A minibinder for a YCII-related domain-containing protein

The target is a YCII-related domain-containing protein from Actinomycetes, possibly a single domain of it: MAFFAVNYTYDPAKDVEAVRPRHREFLRGLAERGVLRASGPFPGLEPQRALLIFEADSAEEVATLLDQDPMHTEDILKVREILEWNPVIGIFAV

The starting binder has 69 residues: QNHSGESFPTRLARLLRDFPYLTPEQQDAVYRFLLESAGDKNEKVVEITLKGLLRRFARENLRRQQQQQ

This is the structural model for those sequences.
């Protein structure tokens, strides 16, 4: 088990707001299941970006989950980056 | 590779068997999760999210135990 930081960059040519409600519902389900530990947009950035924090066994597991994200299935994302993240200090630290 | 590899139902059963104590409320949540996931063909997603749910309950139980000390 490890943590993963996921960076989304939204494609500015796409209608992000049309998909955002379904995306939020999807993420809420992942949060209820304990795999999504935190999520939110970077306010004021252009193109729009978001950070998602996962707890999972591998980056492959995170990708498997996020392939079901409406932002992915509707081709809204310009970039999806999944990086293993070691929370050394803070509320996620062991 | 071992040709006697575990099936999906066997992997789920092992996760539940090996998990530490669940409160009755947590057991109901796991049961409802499994019902909602019945017929879902994406077995990898079901397995990953069940592990996540069980880990969440482990964290909650640990916090409760620490607050009682």
């Amino acid at each position: 088990m490890a943590f993963f930081a996921v960076n989304y960059t939204y494609d500015p040519a796409k209608d992000v707001e049309a998909v955002r409600p379904r995306h939020r519902e999807f993420l809420r389900g992942l949060a209820e299941r304990g795999v999504l530990r935190a999520s939110g947009p970077f306010p004021g950035l252009e193109p729009q970006r978001a950070l998602l924090i996962f707890e999972a066994d591998s980056a492959e597991e995170v990708a498997t989950l996020l392939d079901q994200d409406p932002m992915h299935t509707e081709d809204i994302l310009k970039v999806r980056e999944i990086l293993e993240w070691n929370p050394v200090i803070g509320i996620f630290a062991v | 590779q071992n040709h006697s590899g575990e099936s999906f139902p066997t992997r789920l059963a092992r996760l539940l068997r090996d998990f530490p104590y669940l409160t009755p409320e947590q057991q109901d949540a796991v049961y409802r999760f499994l019902l909602e996931s019945a017929g879902d063909k994406n077995e990898k997603v079901v397995e990953i999210t069940l592990k996540g749910l069980l880990r969440r309950f482990a964290r909650e139980n640990l916090r409760r135990q620490q607050q009682q000390q």

The site on the target comprises the helical residues Leu30, Ala31, Glu32, Arg33, Glu61, Thr64, Leu65 and Gln68, the strand residues Arg37 and Glu55, and the loop residues Met1, Gly34, Val35 and Asp57. The binder meets it mainly through helix 3, with Phe33 and Glu36 reaching in from helix 2.

All structures here are computed, and each stated effect on binding comes from calculation rather than experiment. Every step makes several swaps in the binder and compares the result with the reference, the best design up to that point.

Step 1. The variant p.Ile48Val/p.Arg59Met is strongly disfavored by the calculation. In the reference, binder Ile48 rests against target Glu61, Thr64 and Leu65, while binder Arg59 forms a salt bridge with target Glu55 and lies against the like-charged target Arg37. The variant cannot be placed reliably, so its contacts are unknown. Valine is a carbon smaller and methionine has no charge, so weaker packing, a missing ion pair or both could be responsible.

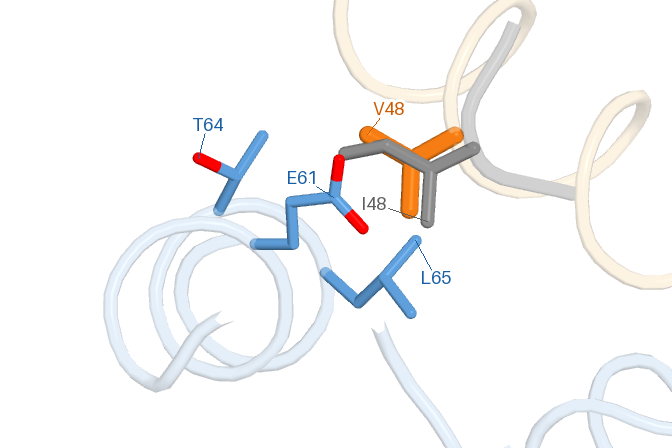
The p.Ile48Val swap beside target Glu61, Thr64 and Leu65, with the old side chain gray, the new one orange and target residues blue. The close-ups each come from a single predicted structure, whose polar contacts are dashed; the description keeps to bonds found in a majority of the models.

Step 2. With p.Asn42Gln/p.Leu53Lys/p.Arg59Lys, the design scores far below the reference. Binder Asn42 only grazes target Gln68, but binder Leu53 lies against target Arg33 and shares a backbone-to-backbone hydrogen bond with it. No dependable complex emerges for the variant. Lysine at 53 would bring positive charge next to that arginine, and lysine at 59 keeps the charge but lacks arginine's broad hydrogen-bonding head. Either may contribute.

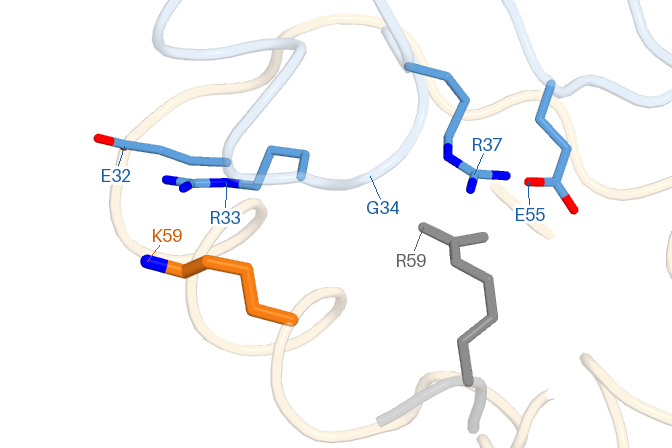
The p.Arg59Lys swap, overlaid on the earlier design's pose, with target Glu32, Arg33, Gly34, Arg37 and Glu55.

Step 3. The swaps p.Glu36Lys/p.Lys51Glu/p.Arg56Lys bring a large predicted loss. In the reference, binder Glu36 pairs with target Arg33, and binder Lys51 with target Asp57 and Glu61. Binder Arg56 hydrogen-bonds to the backbone of target Glu32 and leans on Gly34. The variant's placement is uncertain, but the two charge reversals would turn attraction into repulsion, a plausible cause that leaves the effect of lysine at 56 unresolved.

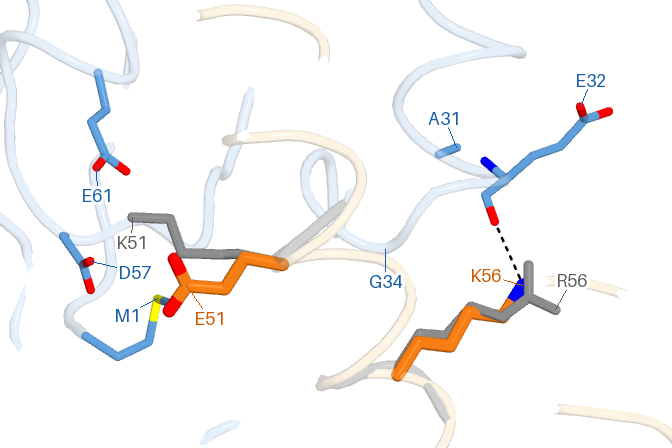
The p.Arg56Lys and p.Lys51Glu swaps among target Met1, Ala31, Glu32, Gly34, Asp57 and Glu61.

Step 4. The variant p.Asp18Gln/p.Asp40Gln/p.Lys41Pro is favored by the calculation and becomes the reference. None of the old residues holds a consistent contact with the target. The new binder Gln40 hydrogen-bonds to target Gln68, which binder Val45 now touches too, while binder Gln18 and Pro41 remain out of contact. Glutamine reaches farther than aspartate and can donate as well as accept hydrogen bonds, and proline may stiffen the loop. The gain belongs to the three together, and all are carried forward.

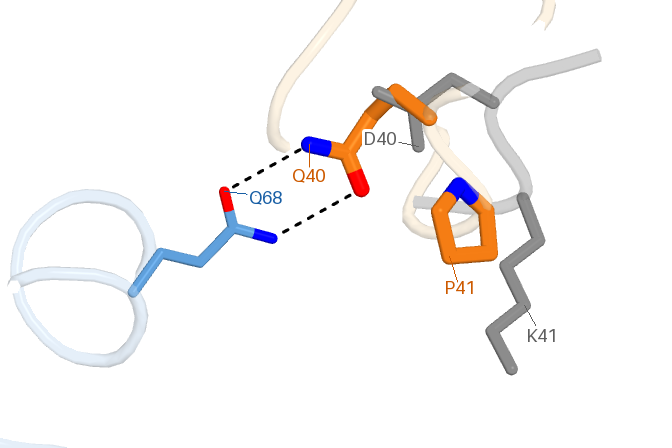
The p.Asp40Gln and p.Lys41Pro swaps with target Gln68.

Step 5. For p.Leu53Asn/p.Arg55Met, the predicted loss is large. Binder Asn53 keeps both the backbone hydrogen bond and the contact with target Arg33. Binder Met55 still lies against target Met1 but cannot reproduce the salt bridge from Arg55 to target Asp57, and binder Lys51 settles against that aspartate. The missing ion pair is the clearest change, although a polar asparagine may also be a poorer partner than leucine for the hydrocarbon stem of target Arg33.

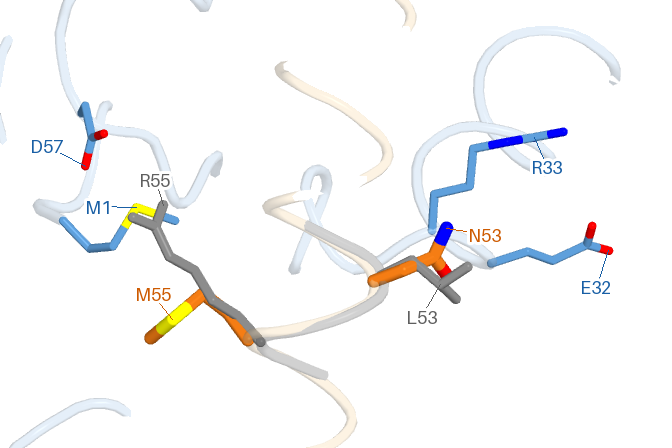
The p.Leu53Asn and p.Arg55Met swaps with target Met1, Glu32, Arg33 and Asp57.

Step 6. The variant p.Glu36Asp/p.Thr49Val/p.Leu53Val scores below the reference. All three binder positions originally meet target Arg33. Both valines preserve that contact, and the backbone hydrogen bond at 53 survives, but binder Asp36 no longer makes the salt bridge. Aspartate is one methylene shorter than glutamate, which suggests that reach matters as well as charge. The valines, which are less suited to helices than leucine, may share the cost.

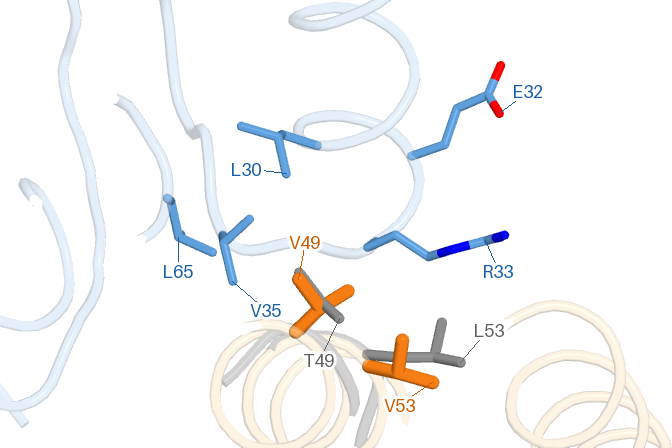
The p.Thr49Val and p.Leu53Val swaps with target Leu30, Glu32, Arg33, Val35 and Leu65.

Step 7. The calculation strongly disfavors p.Glu36Arg/p.Leu53Lys/p.Arg59Lys. It finds no trustworthy arrangement of the two chains. Target Arg33 would lose its acidic partner, binder Glu36, and face positive side chains at both 36 and 53. The two lysine swaps also appear in step 2, so their combination is suspect, though neither has been tested alone.

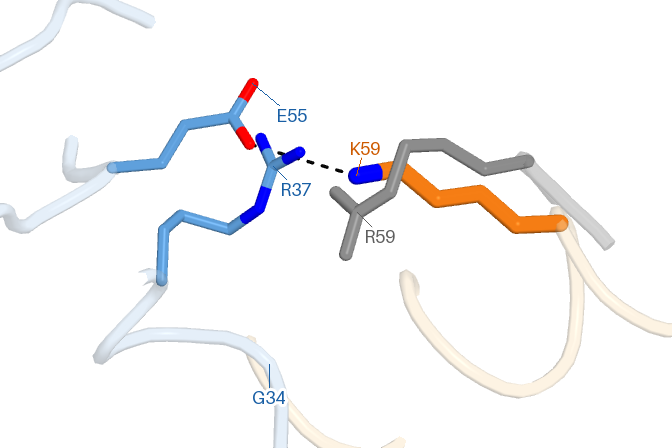
The p.Arg59Lys swap beside target Gly34, Arg37 and Glu55.

Step 8. The pair p.Phe8Leu/p.Leu15Ile yields a predicted gain and is carried forward in the new reference. Both positions lie in binder helix 1 and stay clear of the target before and after. The only contact change is that binder Val45 lets go of target Gln68, so the contacts do not explain the improvement. These hydrophobic swaps might adjust packing within the binder.

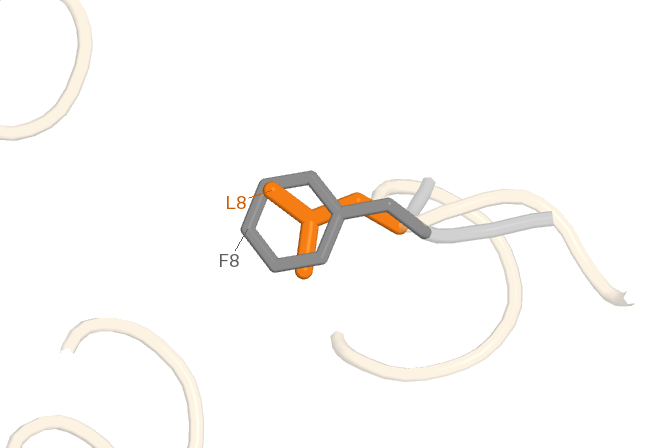
The p.Phe8Leu swap, with no target residue near enough to draw.

Step 9. The variant p.Ser7Pro/p.Leu62Ala/p.Gln65Ala scores level with the reference, which stays. Binder position 7 is in a loop, and 62 and 65 lie along helix 3 beyond the interface. Neither old nor new residues engage the target, consistent with the tolerance of a rigid proline and two small alanines.

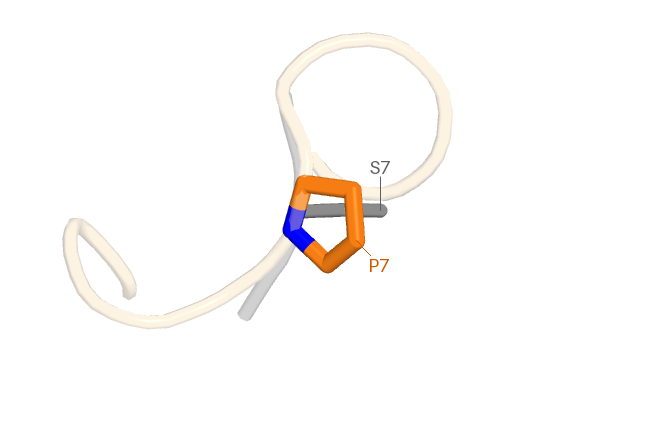
The p.Ser7Pro swap, with no target residue in range.

Step 10. With p.Ser4Ala/p.Glu6Asp, the calculation shows no appreciable change, and the swaps are not kept. These loop positions near the binder's amino terminus make no lasting target contact in either form. Shortening a glutamate seems harmless here, where it has no target partner to reach.

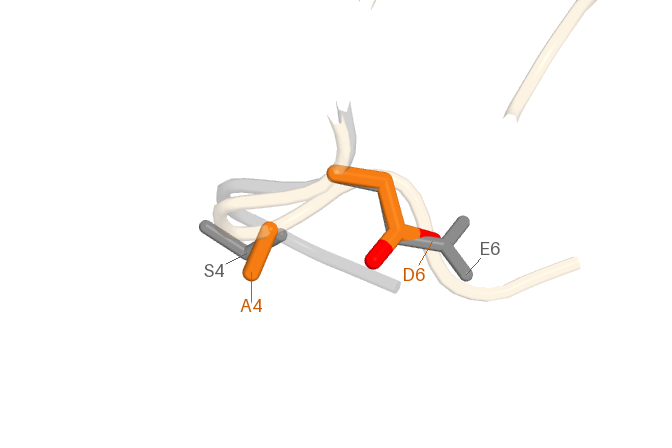
The p.Ser4Ala and p.Glu6Asp swaps, too far from the target for any of its residues to appear.

Step 11. The combination p.Asn42Tyr/p.Arg55Phe/p.Arg59Thr falls far below the reference in the calculation. Binder Asn42 now brushes target Thr64 and Gln68 in the reference, and the two arginines pair with target Asp57 and Glu55. The variant has no reliable binding geometry. Neither phenylalanine nor threonine can form a salt bridge, so these target acids would lose their arginine partners, and the bulky tyrosine may add crowding.

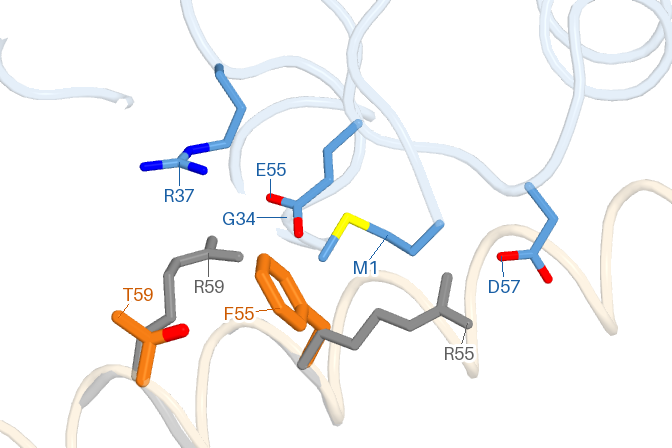
The p.Arg55Phe and p.Arg59Thr swaps, overlaid on the earlier design's pose, with target Met1, Gly34, Arg37, Glu55 and Asp57.

Step 12. The pair p.Gln1Ser/p.Phe19Tyr is about neutral in the calculation, leaving the reference in place. Both binder loop positions remain uninvolved with the target, so a shorter first residue and an added ring hydroxyl have no evident interaction to alter.

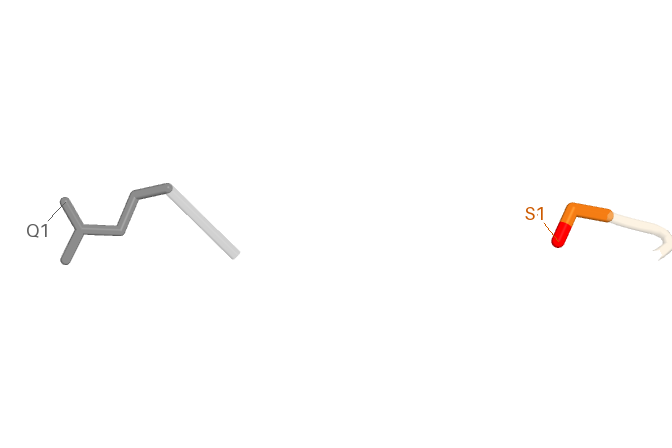
The p.Gln1Ser swap, with the old binder overlaid on the new pose and no target residue close enough to show.

Step 13. The swaps p.Gln40Ala/p.Lys44Met/p.Leu53Gln give a large predicted loss. Binder Ala40 cannot make the hydrogen bond to target Gln68, while binder Met44 skims target Thr64 just as the lysine does. Binder Gln53 retains the backbone hydrogen bond to target Arg33 but gives up leucine's packing, and binder Val45 separates from target Leu65. The loss probably reflects loosening at several points, and the backbone bond is not enough to prevent it.

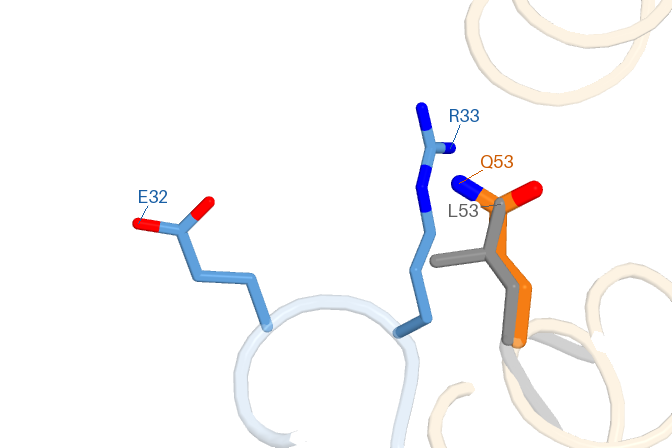
The p.Leu53Gln swap beside target Glu32 and Arg33.

Step 14. The variant p.Gly52Arg/p.Leu53Trp/p.Arg59Asp is heavily disfavored by the calculation. In the reference, binder Gly52 lightly touches target Arg33, Gly34 and Val35, probably leaving little room for a side chain. Arginine there and tryptophan next door could hold the helix away, while aspartate at 59 would repel target Glu55, even if it might suit target Arg37. These remain inferences, since the variant cannot be positioned with confidence.

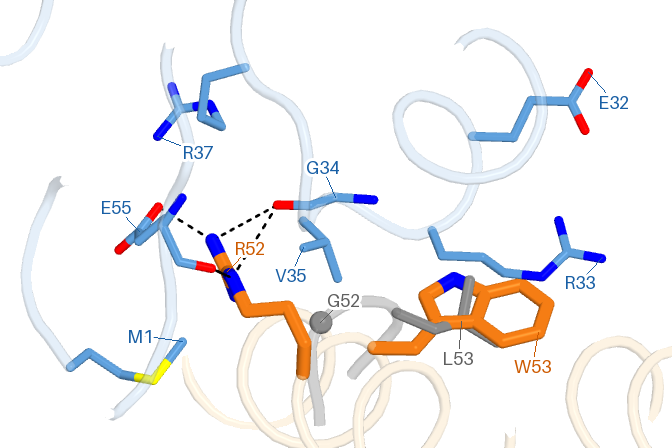
The p.Gly52Arg and p.Leu53Trp swaps with target Met1, Glu32, Arg33, Gly34, Val35, Arg37 and Glu55.

Step 15. With p.Ser4Ala/p.Tyr21Gly/p.Thr49Ile, the design scores far below the reference. Binder Ile49 keeps threonine's contact with target Arg33 and adds target Leu30 and Leu65. However, binder Gln40 loses its hydrogen bond to target Gln68, and binder Val45 leaves target Leu65. The larger isoleucine may displace its neighbors, or glycine at 21, although away from the target, may loosen the binder's fold. Alanine at 4, tolerated in step 10, is a less likely cause.

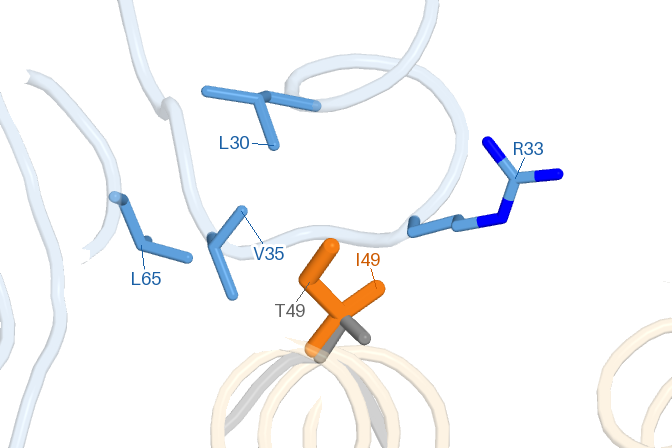
The p.Thr49Ile swap among target Leu30, Arg33, Val35 and Leu65.

Step 16. The variant p.Asn42Asp/p.Thr49Gly/p.Gly52Asn incurs a large predicted loss. Its modelled complex is too uncertain to read contacts from. Glycine at 49 removes the side chain that meets target Arg33 and may weaken helix 3, while asparagine at 52 adds bulk where the binder passes close to target Gly34. Aspartate at 42 also puts charge near target Thr64 and Gln68, and the three effects cannot be separated.

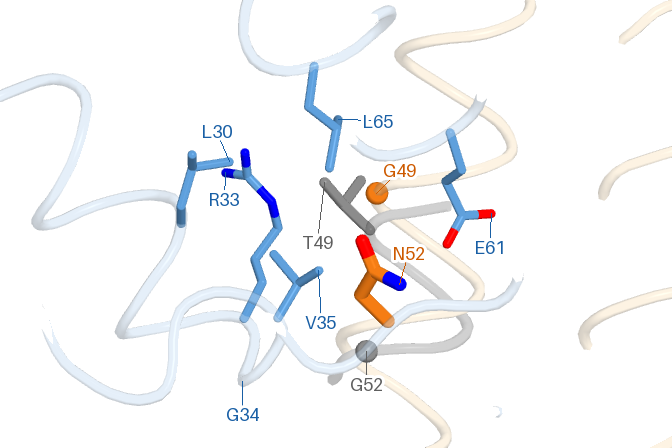
The p.Gly52Asn and p.Thr49Gly swaps with target Leu30, Arg33, Gly34, Val35, Glu61 and Leu65.

The best design overall is the reference from step 8, carrying p.Phe8Leu/p.Leu15Ile/p.Asp18Gln/p.Asp40Gln/p.Lys41Pro. It scores far above the start, and its interface is predicted with confidence. Its sequence is: QNHSGESLPTRLARILRQFPYLTPEQQDAVYRFLLESAGQPNEKVVEITLKGLLRRFARENLRRQQQQQ

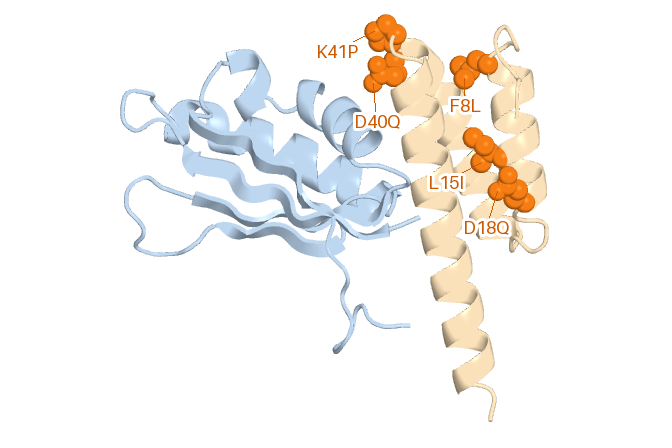
The whole final complex, with the target pale blue, the binder pale orange and side chains that differ from the start as orange spheres.

The predictions favor a binder that surrounds target Arg33, with a long acidic side chain at binder position 36, phenylalanine at 33, threonine at 49 and leucine at 53, whose backbone also bonds to that arginine. They favor positive partners for the target's acids: binder Lys51 for Asp57 and Glu61, binder Arg55 for Asp57, and binder Arg59 for Glu55. Binder Arg56 adds a hydrogen bond to the backbone of target Glu32. Hydrophobic binder Val45 and Ile48 cover target Leu65, binder Gln40 offers an amide to target Gln68, and binder Gly52 appears to allow a close approach.

The calculations argue against reversing or removing these charges, shortening binder Glu36, adding positive charge near target Arg33, enlarging binder Gly52, or making position 53 polar or bulky. Because swaps always came in groups, these preferences are inferred rather than isolated. The predicted gains come from keeping the original interface residues while changing the loop at binder positions 40 and 41 and the helix behind the interface, helix 1.